The target is a DUF2528 domain-containing protein, possibly a single domain of it, with the sequence: MKKLITYDTQGKELSIAELKQIIESNIQVIEDALTAGLTYYSQNARYTPGTLVIKSIELLHNQVYSMSYTYDWTIFNGCLDLNSEEDAKETVSFIVKPNGLEFDIIDFDSAGTENEL

The starting design is a minibinder of 71 residues: DKKLLEILERIRKIVKIIERIMKKLRGIIAELPAGSPLRKIVKSTLDILMEIRDSLIKLFYKVLEEIEKNQ

Backbone model:
Amino acid sequence: MKKLITYDTQGKELSIAELKQIIESNIQVIEDALTAGLTYYSQNARYTPGTLVIKSIELLHNQVYSMSYTYDWTIFNGCLDLNSEEDAKETVSFIVKPNGLEFDIIDFDSAGTENEL
Amino acid sequence: DKKLLEILERIRKIVKIIERIMKKLRGIIAELPAGSPLRKIVKSTLDILMEIRDSLIKLFYKVLEEIEKNQ
Repeated sequence: MKKLITYDTQGKELSIAELKQIIESNIQVIEDALTAGLTYYSQNARYTPGTLVIKSIELLHNQVYSMSYTYDWTIFNGCLDLNSEEDAKETVSFIVKPNGLEFDIIDFDSAGTENEL
Repeated sequence: DKKLLEILERIRKIVKIIERIMKKLRGIIAELPAGSPLRKIVKSTLDILMEIRDSLIKLFYKVLEEIEKNQ
């Protein structure tokens, strides 16, 4: 799944620090997508809002970057107190385009069985 | 080089398989009891798969660079 943070780069190269700031300032745009895997595979898993932290951004190829991030989640058990807090570690790639940062987020629903192998 | 292009496609497919397995392991973690030794083992396995996936993505782009150098 592709998710865009809209940003007019004006054709200028952006530093790692600038990319991090842009992403942090617009995290609400992609935050649900970055944590969606929890919801799809478990109805009891809940992302803990505000806990997503960008750990690193690394250049992979011309205009292609890798972002490592962490976030917290809990298993909600409706009949008991909230359960253990868990942390998750993820990596996502994005491409810097003139109109923004395009994230290539894993879409397990669209990974059809026939595209395999 | 036709062989390099085939290598790129194979890497891409392997990464997709790993990502699918990682997603399934996350679902298993969410269903295991808090503090379970099994839950810890599955979380460790997920971390290892992530490292492998990240290494394969880096390899993908290194191979792509070699193709572009032959232009």

The site spans strands, helices and loops of the target. The binder's first helix lies against the target's Leu38, Tyr41, Trp73, Ile106 and Phe108 and forms salt bridges with Glu90 and Glu116. Its second helix follows the target strand from Glu86 to Thr91 and reaches Glu58, Leu60, His61 and Val64. All structures and binding changes here are computed by a predictive model, not measured.

The first variant, M50Y/K58I/E65L, is expected to be a far weaker binder than the start, which remains the working design. The binder's Met50 originally rests on the target's Lys89 and Glu90, its Lys58 pairs with target Glu58, and its Glu65 grazes target Leu60 and His61. The variant cannot be placed reliably, so its contacts cannot show which mutation does the harm.

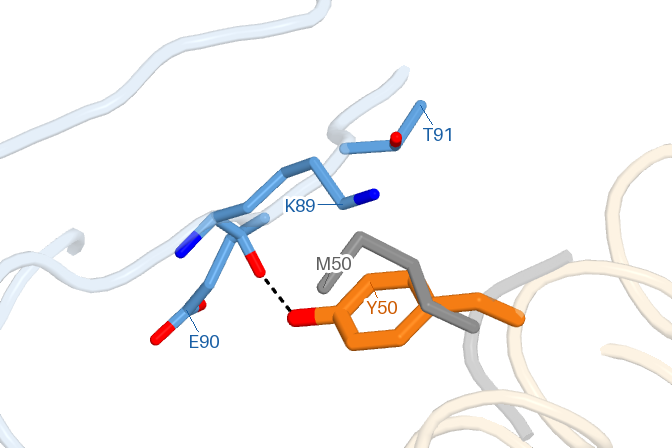
M50Y beside target Lys89, Glu90 and Thr91, with the old side chain gray, the new one orange and target residues blue. Only one of the repeated predictions is pictured each time, with dashes for its possible hydrogen bonds; some don't hold up in repeat predictions, and the text doesn't count them.

With M50W alone, predicted binding is weaker. Tryptophan keeps methionine's contacts with target Lys89 and Glu90 and spreads onto Thr91, while the binder's Asp54 loses its hydrogen bond and packing with that threonine. The bulky ring appears to crowd out a useful neighbor.

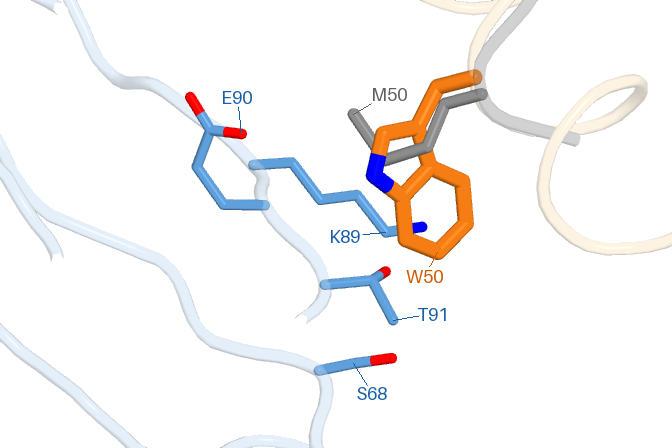
M50W with target Ser68, Lys89, Glu90 and Thr91.

R26K strengthens predicted binding and enters the working design. Lysine preserves the salt bridge to target Glu90 but lies against Tyr40 and Tyr41, where arginine lay against Leu38. The binder shifts: its Gly27 gains a backbone-to-backbone hydrogen bond with target Tyr40, its Ala30 meets target Tyr41, and its Ile29 leaves target Trp73. The shorter cation may let the helix settle against the tyrosines without giving up the charge pair.

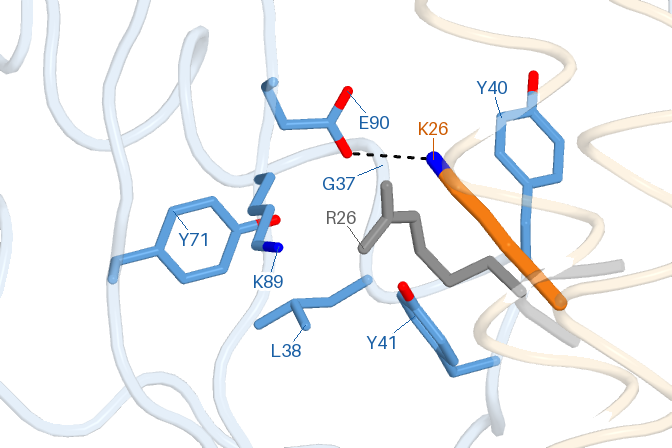
R26K among target Leu38, Tyr40, Tyr41 and Glu90.

Predicted binding is much weaker for K26M/R39D. Methionine cannot replace Lys26 in the salt bridge to target Glu90, and aspartate puts a negative charge where the binder's Arg39 paired with target Glu86. No dependable complex emerges, and either mutation could be responsible.

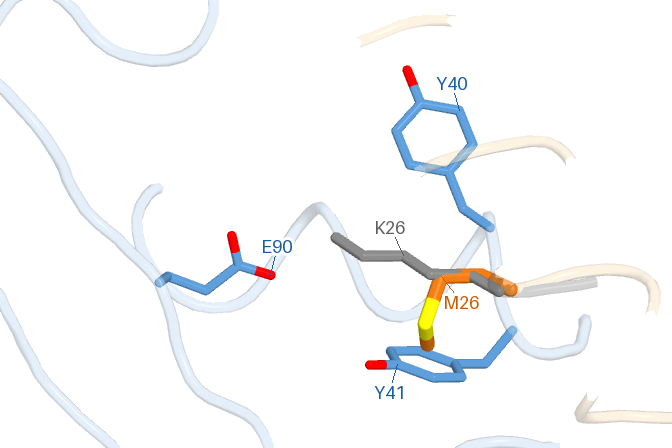
K26M, overlaid on the earlier design's pose, near target Tyr40, Tyr41 and Glu90.

K26G/R53Q is also expected to bind far more weakly, and its placement is uncertain. Glycine removes the side chain that joined target Tyr40, Tyr41 and Glu90, and it tends to loosen helices. The binder's Arg53 only brushes target Thr91, but its replacement may contribute too.

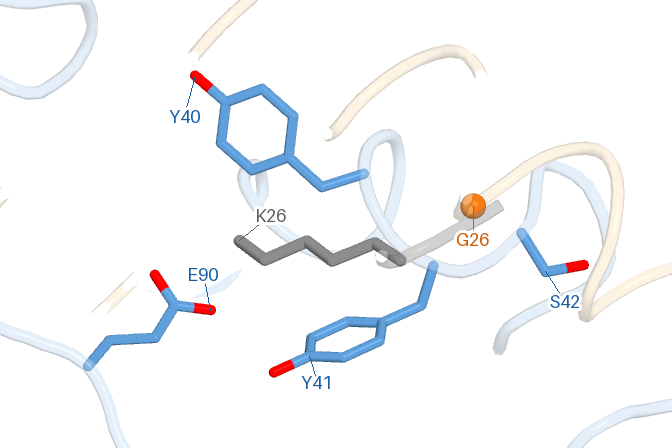
K26G with target Tyr40, Tyr41, Ser42 and Glu90.

R53I/D54P weakens predicted binding. Ile53 finds no lasting partner, and Pro54 trades aspartate's hydrogen bond to target Thr91 for contact with Leu60 and Ser66. The binder moves, bringing its Met50 onto target Thr91 and its Ile57 and Lys58 onto target Leu60. Meanwhile its Tyr61 leaves that leucine, and its Leu64 and Glu68 release target His61. Proline may distort the second helix enough to unseat its far end.

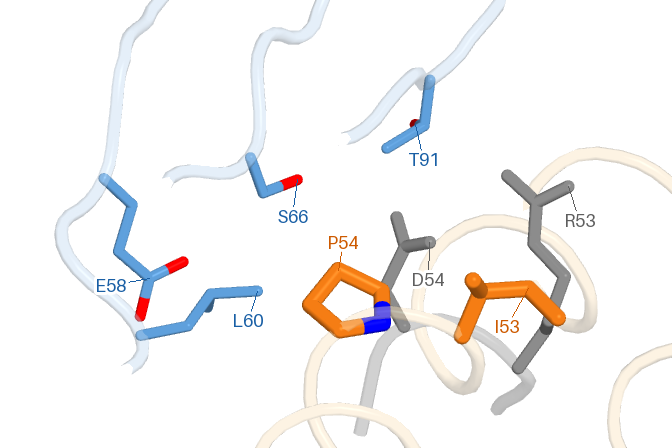
R53I/D54P with target Glu58, Leu60, Ser66 and Thr91.

For K16M/K23W, predicted binding is again weaker. The binder's Met16 reaches target Thr113, where lysine had no stable contact, and its Glu19 meets target Ile106. Trp23 covers target Gly37, Leu38, Tyr41 and Phe108, but gives up the hydrogen bond and packing that Lys23 made with target Tyr40. The added nonpolar contact may be a poor exchange for that hold.

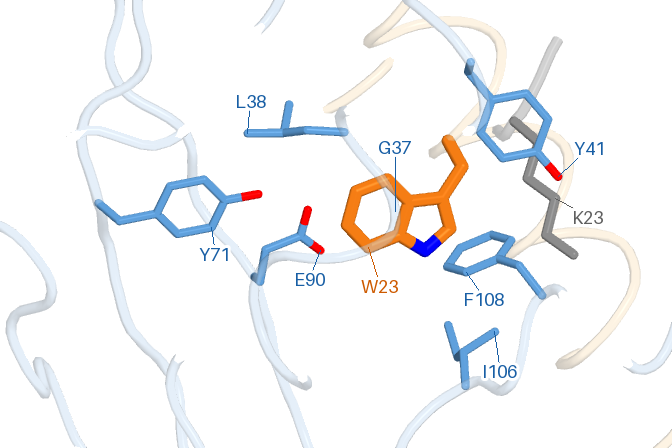
K23W among target Gly37, Leu38, Tyr41 and Phe108.

K26M/E68G is predicted to be a much weaker binder, with no well-defined arrangement on the target. It removes both the charge that pairs with target Glu90 and the side chain that hydrogen-bonds to target His61. Each variant that neutralizes binder position 26 has fared badly, which suggests that the charge matters, although each carries a second mutation.

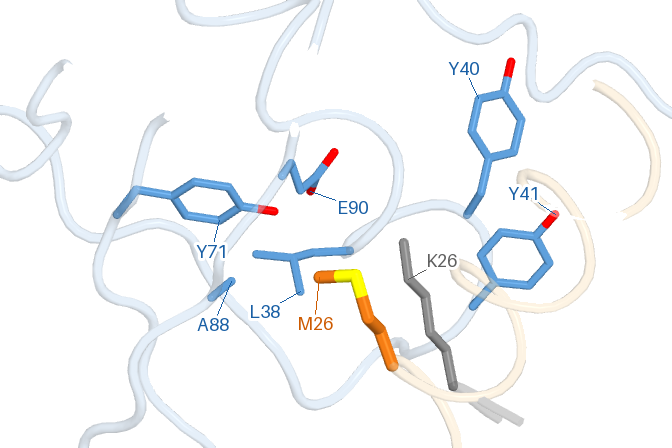
K26M beside target Leu38, Tyr40, Tyr41 and Glu90.

Y61E by itself makes predicted binding far weaker. The binder's Tyr61 lies across target Leu60, His61 and Val64, a largely nonpolar patch suited to an aromatic ring. Glutamate offers less surface and is costly to withdraw from water, which probably explains why no convincing complex is found.

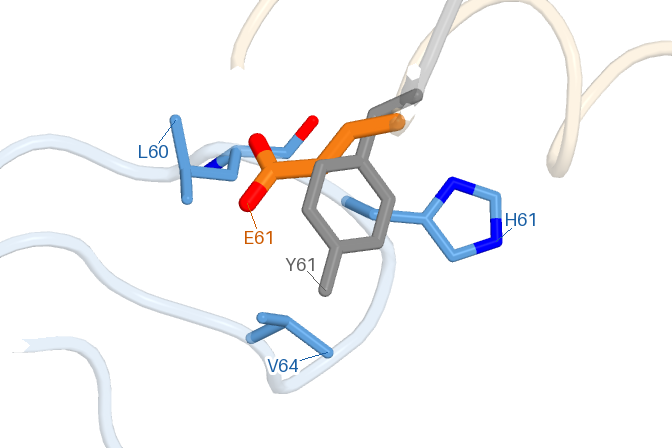
Y61E, overlaid on the earlier design's pose, near target Leu60, His61 and Val64.

I29F gives stronger predicted binding and is carried forward. Isoleucine only skimmed target Tyr41, whereas phenylalanine sits against Tyr41, Trp73 and Glu86, apparently filling space beside the two aromatic rings. The binder's Lys43 also exchanges its salt bridge to target Glu86 for a hydrogen bond to the backbone of target Asp87.

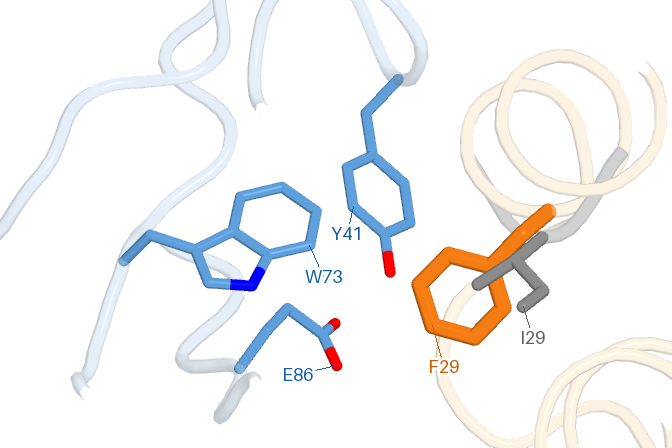
I29F with target Tyr41, Trp73 and Glu86.

With R53I alone, predicted binding is far weaker and the binder has no reliable placement. Arg53 makes only glancing contact with target Thr91 and Ile106, so the contacts do not explain a loss this large. Its charge could matter near so acidic a surface.

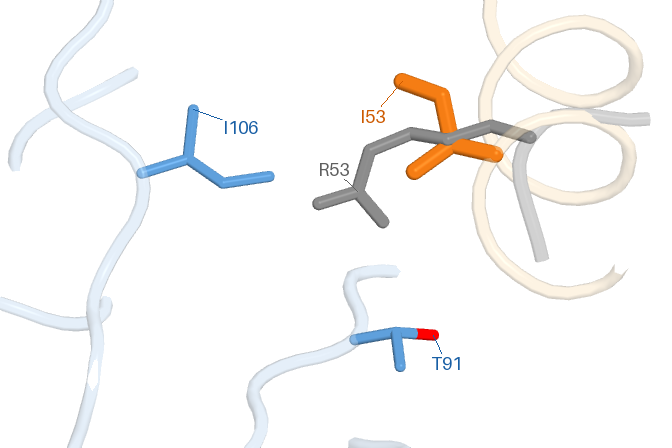
R53I near target Thr91 and Ile106.

A large drop in predicted binding follows R39V/D54S. Valine loses arginine's salt bridge to target Glu86, and serine scarcely reaches target Thr91, to which aspartate was hydrogen-bonded. The binder slides, and its Lys23, Lys26 and Gly27 lose contacts with target Tyr40, the lysines gaining target Tyr41 and Phe108 respectively. Polar links along the second helix thus seem to help position the first.

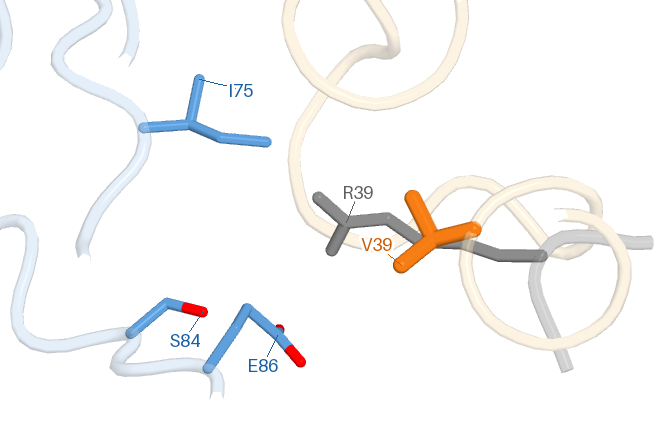
R39V with target Ile75, Ser84 and Glu86.

A30G/F60Y is expected to be a stronger binder and becomes the working design. Alanine rested on target Tyr41, while glycine only grazes Tyr41 and Ile75. Neither aromatic residue at binder position 60 holds a contact with the target. The contacts leave the gain unexplained, and neither mutation can be credited separately.

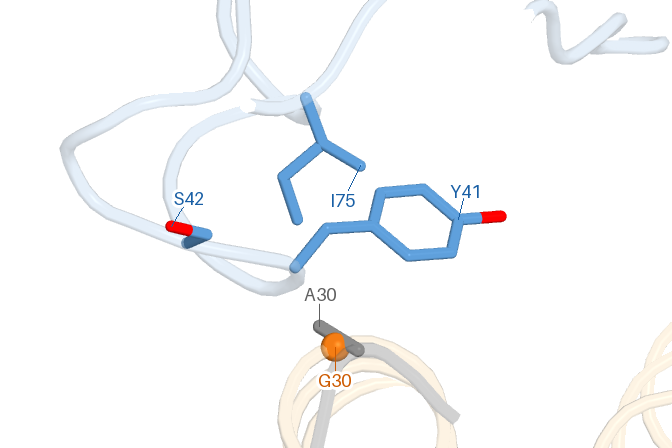
A30G beside target Tyr41, Ser42 and Ile75.

K23N/Y61R has much weaker predicted binding and yields no trustworthy complex. It alters both the lysine lying on target Tyr40 and the ring covering target Leu60, His61 and Val64. Given the result of Y61E, placing a charged residue over that patch is the likelier cause.

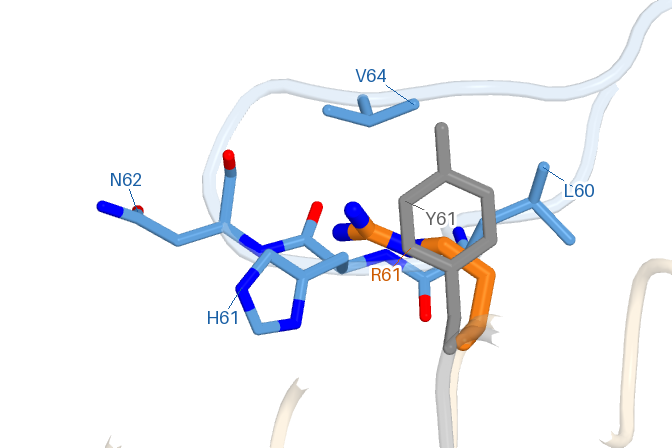
Y61R, overlaid on the earlier design's pose, near target Leu60, His61, Asn62 and Val64.

K58V leaves predicted binding essentially unchanged and is not adopted. The salt bridge to target Glu58 disappears, and valine makes only slight contact with target Leu60. This ion pair seems to add little, as is common when water competes for both charges.

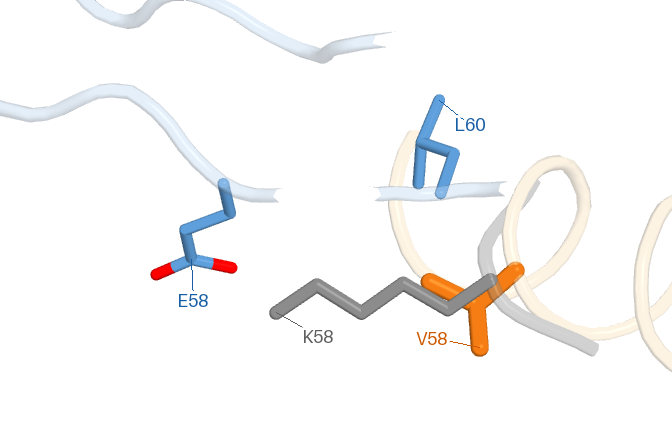
K58V with target Glu58 and Leu60.

Predicted binding is stronger with K23N/M50L, and both mutations are kept. Asparagine lies on target Tyr40 as lysine did, while leucine retains target Lys89 but loses methionine's contact with Glu90. These small differences offer no clear reason for the gain. The tolerance of Asn23 does add to the suspicion that Y61R drove the earlier loss.

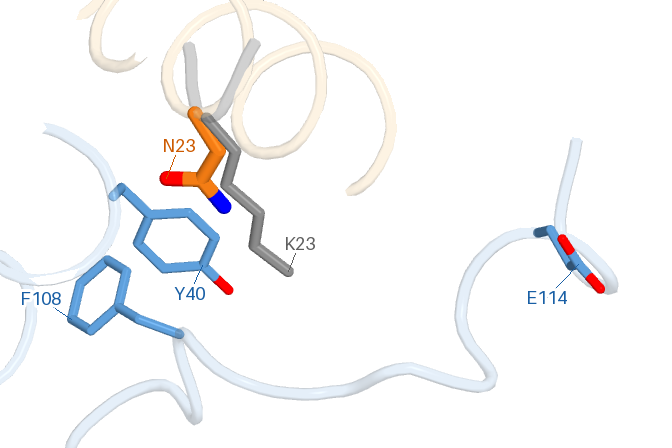
K23N near target Tyr40, Phe108 and Glu114.

M22R/D54N/I67Y also strengthens predicted binding and becomes the working design. Where methionine had no lasting contact, the binder's Arg22 forms a salt bridge with target Glu90. Its Asn54 preserves aspartate's hydrogen bond and packing with target Thr91, and Tyr67, like the isoleucine before it, has no steady partner. The binder's Arg20 gains contact with target Glu114. The new ion pair and the removal of a negative charge are both plausible contributors, though neither is tested alone.

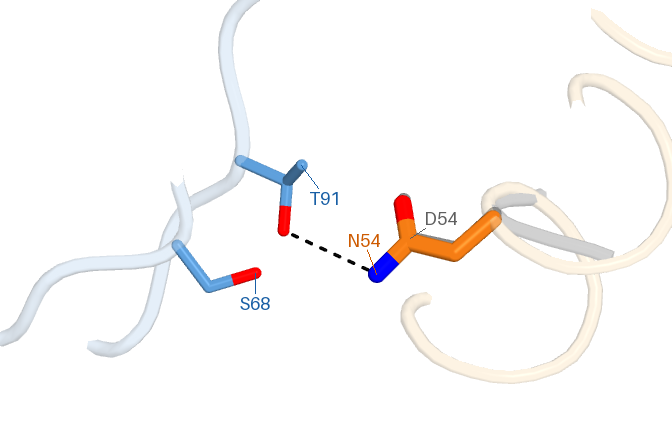
D54N with target Ser68 and Thr91.

This variant is the best overall and is expected to bind far more strongly than the start, through a confidently modelled interface. It carries M22R/K23N/R26K/I29F/A30G/M50L/D54N/F60Y/I67Y, giving the sequence: DKKLLEILERIRKIVKIIERIRNKLKGIFGELPAGSPLRKIVKSTLDILLEIRNSLIKLYYKVLEEYEKNQ

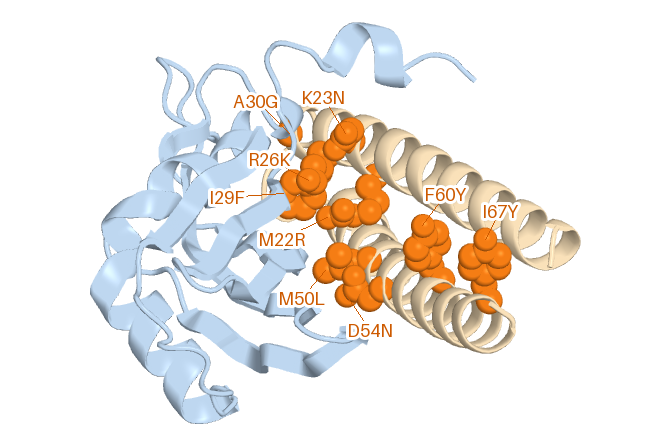
The final complex, with the target pale blue, the binder pale orange and side chains that differ from the start as orange spheres.

The predictions favor a binder that sets aromatic rings on two patches of this target and positive charges along the acidic strand between them. On the first helix, they prefer phenylalanine at 29, against target Tyr41 and Trp73, and lysine at 26, linking target Tyr40 and Tyr41 with Glu90. In the best design, the binder's Arg22 shares that glutamate, while its Asn23 and the backbone of Gly27 hold target Tyr40.

On the second helix, the predictions favor keeping Tyr61 over target Leu60, His61 and Val64, and keeping Arg53 despite its sparse contacts. Evidence mostly from combined mutations also supports Arg39 facing target Glu86, a moderate aliphatic side chain at 50, and aspartate or asparagine at 54 to hydrogen-bond with target Thr91. The binder's Lys43 and Asp47 pair with target Asp87 and Lys89, and its Leu64 and Glu68 meet target His61, though none of these is tested alone. The salt bridge from position 58 appears dispensable. The predictions disfavor a charged residue at 61 and a bulky ring at 50 and, less certainly, tryptophan at 23, proline at 54 and the loss of positive charge at 26 or 39.